# Designing a minibinder for a cytokinin riboside 5'-monophosphate phosphoribohydrolase

The target is cytokinin riboside 5'-monophosphate phosphoribohydrolase from Alphaproteobacteria.

Target sequence: MKLTSLCVYCGSSMGTAPAIMAAADRFGGLMAASGVELVYGGGGIGVMGALARAVLAEGGKVTGIIPKFLTEVEAGFHEVSELIVTDSMHERKQLMFERSQAFVALPGGIGTVEETIEMLTWAQLGRHSYPIVIANLDGFWTPLIELLDHIIKAGFARSDIRRIYSVVDKVEDIIPRIETAL

Starting binder: RMSPQAAFLEARYEEFKARLRRRRIKLKNKYAVQSVFSYVVGRAAFRMGGRPLTADMLREVMEEVADKLARRQ

Backbone model:
Amino acid sequence: MKLTSLCVYCGSSMGTAPAIMAAADRFGGLMAASGVELVYGGGGIGVMGALARAVLAEGGKVTGIIPKFLTEVEAGFHEVSELIVTDSMHERKQLMFERSQAFVALPGGIGTVEETIEMLTWAQLGRHSYPIVIANLDGFWTPLIELLDHIIKAGFARSDIRRIYSVVDKVEDIIPRIETAL
Amino acid sequence: RMSPQAAFLEARYEEFKARLRRRRIKLKNKYAVQSVFSYVVGRAAFRMGGRPLTADMLREVMEEVADKLARRQ
């Protein structure tokens, strides 16, 4: 099945590794070239900003979803194709889910971790079966993957939770991995 | 304590702000400036193809972006 809209969770800062920012720029180009709409948090700074601007620069479609209280701090990016301003983080996460066929985590902070874990939890509880990809760029998410493995080994999650997500090491593998799972 | 990479980017960010002022390019607020600079960094880092990011590459991309912004005014 062909991917047409993808939710990307990623950081609102640039981080310390330029390779992460380069990967965001590259992935934005790949999304646009593949005709995949970006659905994201609506911010204009950091990884989020680089990704959204890269999609738009190549003529792709971007829907940003940002709660009102974050519009200044994350620099709500009004130049995207559609910017939806919500009243709460709950509404932001719900709309990002409703607009998307799959979910990917690029490098990011605590909010990215929270969003990723919530999608894993929803899938574990049977609330959805959409593909979830962890983009382990330069090993960024290795600690998270190890934490999930630890939780399984400790008996707090069944081992079949590993089938809910997949891991890629390069942005070029994200869309192909998702389309295989659709 | 600021890392060498963070200090490098901070200096380039100051150069970018100065470039916008010299060209009389006005963005809505400081977050809009940070947003465009994030794009500059991503674009420049991609062009380096895995090599360390240089001030010359950042300045090249800054000029390209500033040119685009000036035409939109």

Every structure here is a computed model, so each effect on binding is a prediction rather than a measurement.

## Q to A at position 5

Does Q to A at position 5 compromise binding? No, predicted binding is about the same. Q5, in the binder's first helix, rests against target P18, while the shorter alanine only grazes target T16. That contact appears dispensable, and the starting design remains the current lead.

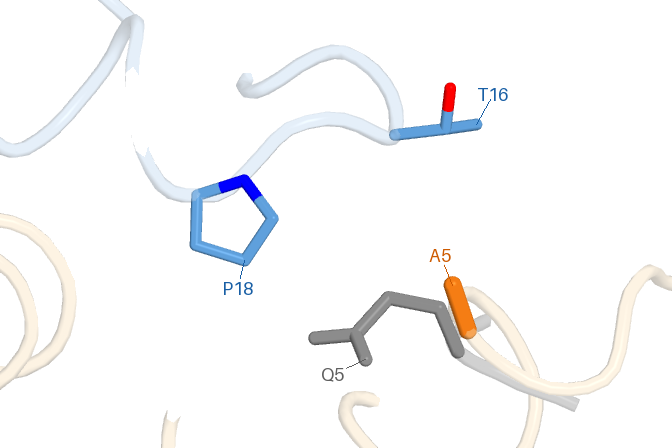
Q to A at position 5 near target T16 and P18, with the old side chain gray, the new one orange and target residues blue. Throughout, dashed lines are the polar contacts of just the one model drawn; only those that persist from model to model count as bonds in the text.

## Y to R at position 31, A to L at position 32

Does this pair of mutations raise binding? It doesn't; it is predicted to lower it, and the variant is dropped. In the binder's second helix, Y31 lies against target E72, V73 and A75, and A32 just reaches A75. The variant has no reliable docked position. Losing the aromatic ring or crowding position 32 could be responsible.

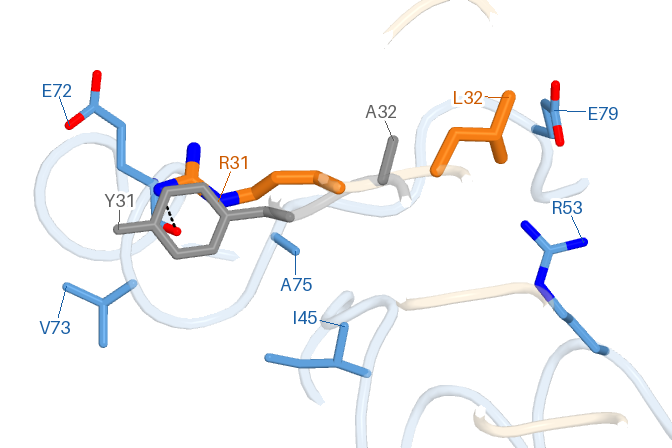
The mutations at positions 31 and 32, with target R53, E72, V73 and A75.

## V to L at position 36, Y to F at position 39

Is binding increased, decreased or unchanged by these two mutations? Greatly increased, in the prediction. Binder V36 hardly reaches target R53, but the longer leucine settles against it. F39 keeps the tyrosine's contact with R53 and adds target A57.

Arginine's hydrocarbon stem and alanine's methyl group plausibly suit these nonpolar partners, though neither mutation can be credited alone. Both enter the current lead.

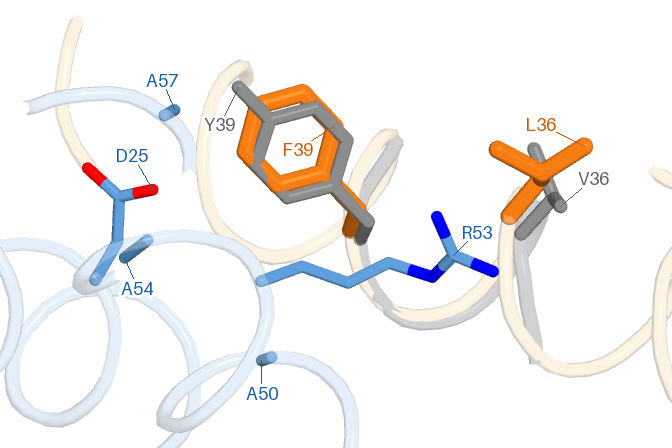
The mutations at positions 36 and 39, with target A50, R53, A54 and A57.

## S to H at position 38

Does S to H at position 38 favor binding or disfavor it? The model favors it. Binder S38 touches target I45 and G46 and hydrogen-bonds to the G46 backbone. Histidine keeps that bond and the I45 contact while reaching target M14.

Nearby, binder F39 gains target A54, while binder S35 and V41 lose packing against target G44 and M21, respectively. A ring that both packs and hydrogen-bonds seems worth the trade. H38 is carried forward.

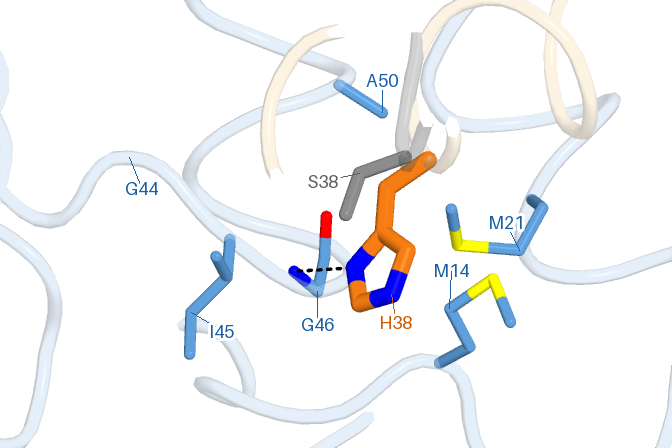
S to H at position 38, with target M14, I45 and G46.

## R to K at position 43, A to V at position 45, F to Y at position 46

Does this variant gain or lose affinity compared with the current lead? It loses a great deal of predicted affinity and is discarded. In the lead, binder R43 forms a salt bridge with target D25, A45 sits against target P18 and A22, and F46 covers target A22, D25 and R26.

These substitutions look conservative, yet the variant finds no dependable binding mode. Branched valine may crowd the target helix, but any of the three could be at fault.

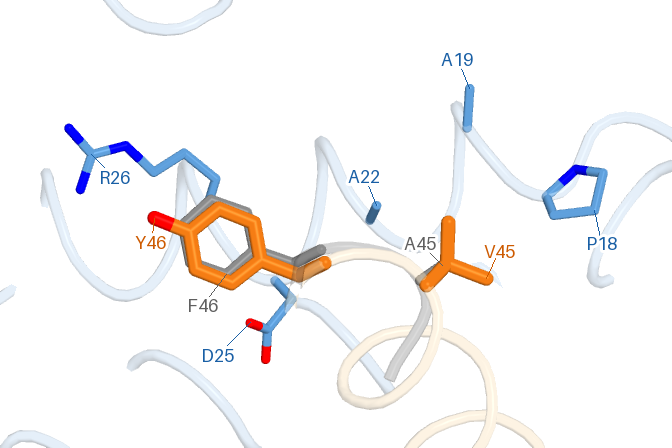
The mutations at positions 45 and 46, with target P18, A22, D25 and R26.

## L to F at position 9, F to M at position 46

Is binding enhanced by this variant? No, it is predicted to be essentially unaltered, so the current lead stays. Binder L9 skims target M14, whereas F9 meets target P18. M46 covers the same target residues as phenylalanine: A22, D25 and R26. Position 46 apparently does not require a ring, at least alongside F9.

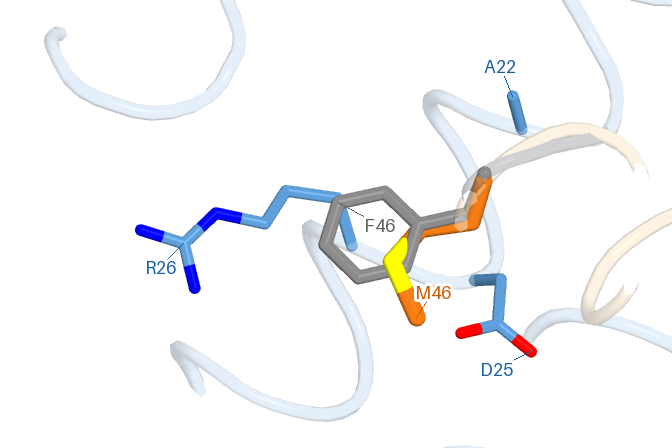
F to M at position 46, with target A22, D25 and R26.

## Q to M at position 34, F to E at position 39, V to I at position 41

Do these three mutations compromise binding? Yes, predicted binding is severely compromised, and none is kept. In the lead, binder Q34 contacts target I45, F39 contacts target R53 and A54, and V41 contacts target M14.

The variant cannot be placed with confidence. Glutamate might seem a natural partner for R53, but it replaces a broad nonpolar face with a charge that is costly to bury. That is one possible cause among three.

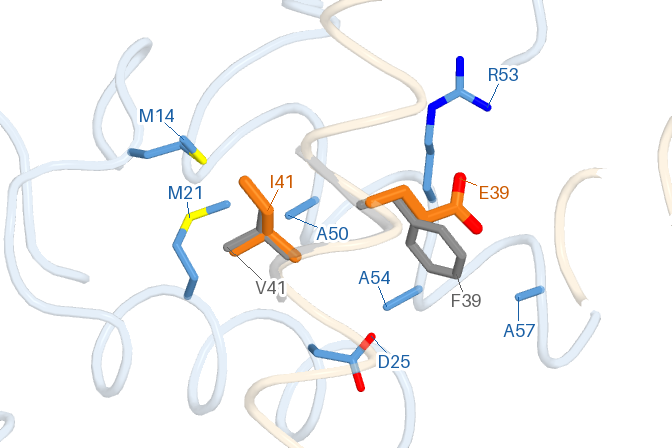
The mutations at positions 39 and 41, laid onto the current lead's pose, with target M14, M21, R53 and A54.

## A to W at position 45

Does A to W at position 45 raise binding? It doesn't; it sharply lowers predicted binding. Binder A45 fits against target P18 and A22, and with tryptophan no convincing complex emerges. There is probably too little room for the large ring system. Alanine stays.

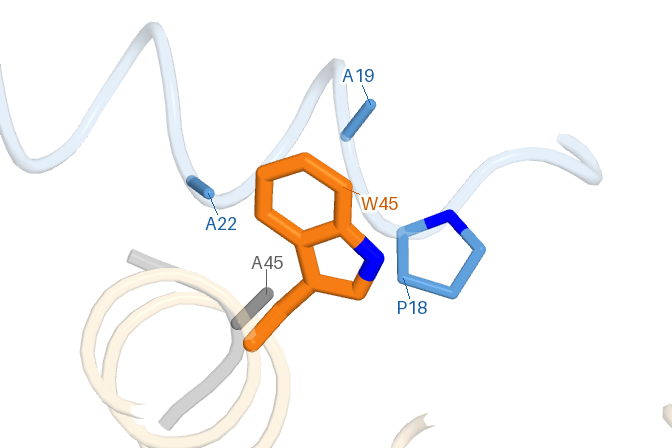
A to W at position 45, with target P18, A19 and A22.

## L to F at position 36, G to L at position 42

Do these mutations leave binding increased, decreased or unchanged? Greatly decreased, by prediction, so both are rejected. Binder L36 leans on target R53, and G42 lightly touches target M21, A22 and D25. The variant's placement is uncertain. Glycine may let the two helices approach closely and leucine may wedge them apart, though F36 could also contribute.

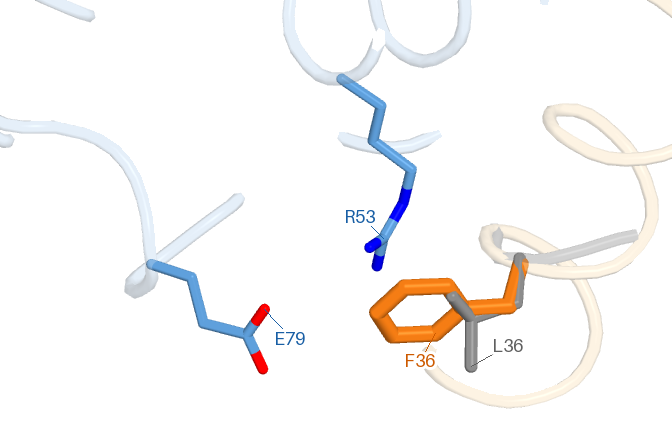
L to F at position 36, laid onto the current lead's pose, with target R53 and E79.

## K to T at position 68

Does K to T at position 68 favor binding or disfavor it? Neither, the prediction suggests. This position lies in the binder's third helix, and neither residue makes lasting contact with the target. The current lead keeps its lysine.

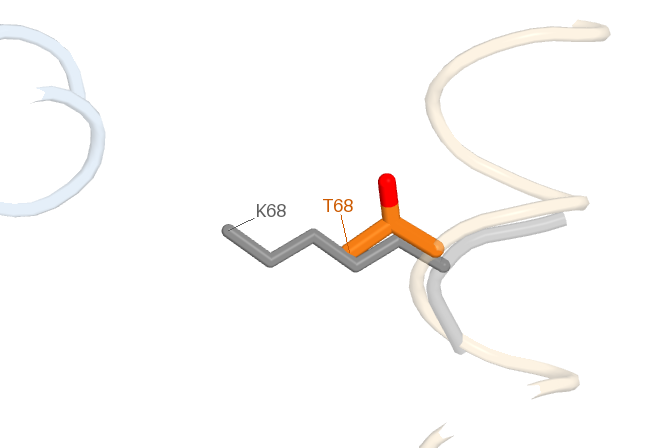
K to T at position 68, with no target residue close enough to draw.

## H to F at position 38

Does H to F at position 38 gain or lose affinity relative to the current lead? It loses much of its predicted affinity. Phenylalanine keeps histidine's contacts with target M14 and I45 and adds packing on M21 and G46, but the hydrogen bond to the G46 backbone disappears.

Both serine and histidine make that bond, so extra packing seems unable to replace a polar partner for this loop. H38 stays.

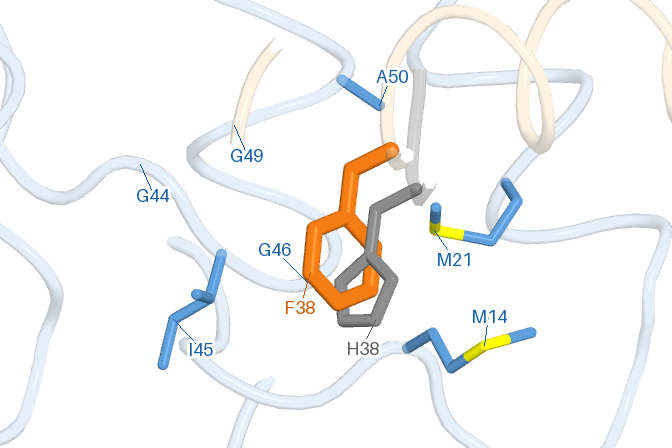
H to F at position 38, with target M14, M21, I45 and G46.

## A to L at position 45

Is binding enhanced by A to L at position 45? No, it is predicted to be greatly diminished. Leucine touches target P18 and A22, just as alanine does. Elsewhere, binder Q5 loses a hydrogen bond to the target T16 backbone, and binder H38 shifts from target I45 to G46.

The extra bulk may nudge the binder out of place, consistent with the tryptophan result. Alanine is retained.

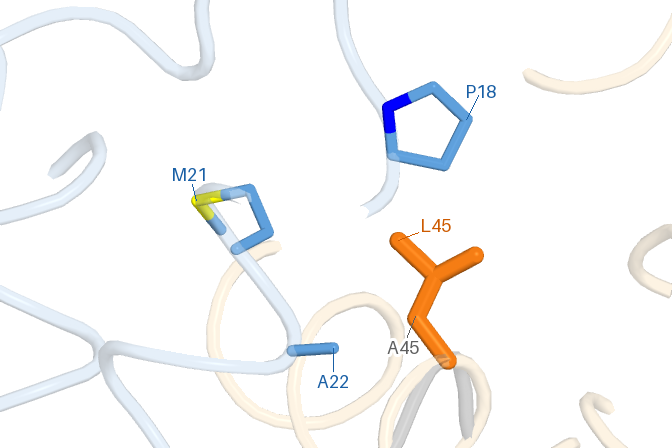
A to L at position 45, with target P18, M21 and A22.

## E to Q at position 10, Q to K at position 34, F to R at position 46

Does this trio compromise binding? It doesn't; it is predicted to strengthen it. Binder position 10 has no stable target contact either way, and K34 rests on target I45 as glutamine did. R46 preserves the packing on target A22, D25 and R26 and adds a salt bridge to D25, although binder H38 loses target I45.

The bridge is an appealing explanation, but all three mutations make the binder more positive and none is tested alone. All join the current lead.

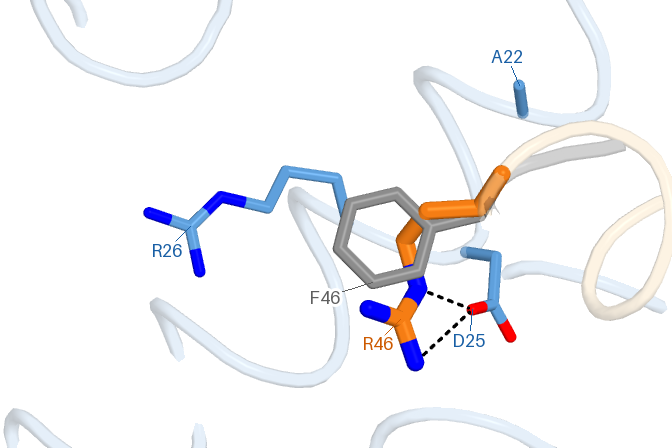
F to R at position 46, with target A22, D25 and R26.

## F to M at position 39, R to L at position 46

Do these two mutations raise binding? They don't; predicted binding falls steeply, and the current lead stands. Binder M39 still meets target R53. L46 still covers target A22, D25 and R26 but cannot form the salt bridge, and binder Q5 loses its bond to target T16.

Earlier designs manage without a bridge from position 46, so leucine's shape or the missing ring at position 39 may also matter.

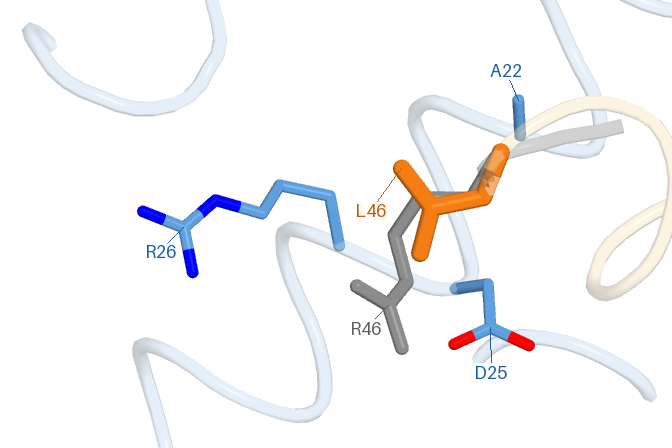
R to L at position 46, with target A22, D25 and R26.

## A to G at position 32, H to S at position 38

Is binding increased, decreased or unchanged in this variant? Decreased, according to the model, so it is set aside. Binder position 32 only brushes target R53 either way. S38 keeps the hydrogen bond to target G46 but exchanges target M14 for I45. The drop agrees with histidine's earlier advantage, though glycine could also loosen the helix.

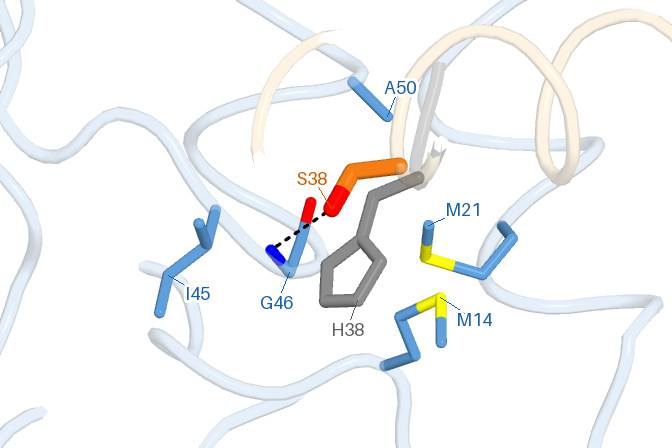
H to S at position 38, with target M14, I45 and G46.

## What this target wants from a binder

The best design carries Q10, K34, L36, H38, F39 and R46. Its predicted binding is far better than the starting design's, and its interface is modeled with confidence.

Final binder: RMSPQAAFLQARYEEFKARLRRRRIKLKNKYAVKSLFHFVVGRAARRMGGRPLTADMLREVMEEVADKLARRQ

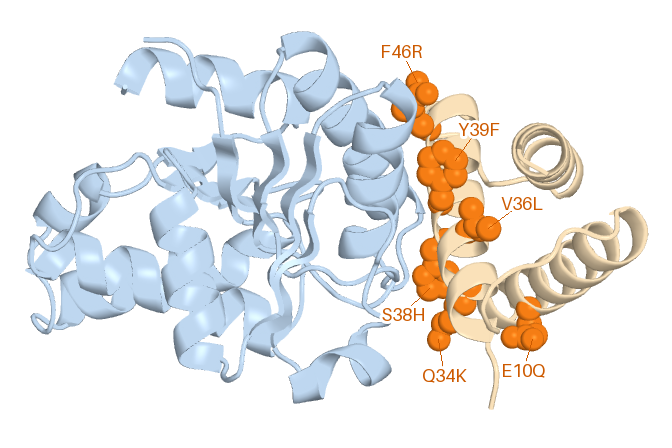
The final complex, with the target pale blue, the binder pale orange and side chains that differ from the start as orange spheres.

The binder's second helix carries most of the interface. The predictions favor nonpolar L36 and F39 against target R53, and histidine at position 38, which packs on target M14 while hydrogen-bonding to the G46 backbone. They also favor the combination that places R46 alongside binder R43, both paired with target D25.

Binder S35, never mutated, hydrogen-bonds to target G44 and R53. Binder Y31, K34 and V41 supply packing against target A75, I45 and M14, respectively, while positions 5 and 68 appear tolerant.

The clearest things to avoid, in these predictions, are bulk in place of alanine at position 45 and a ring that cannot hydrogen-bond at position 38. Enlarging G42, replacing Y31 or putting a charge at position 39 also looks risky, though each is seen only alongside other mutations.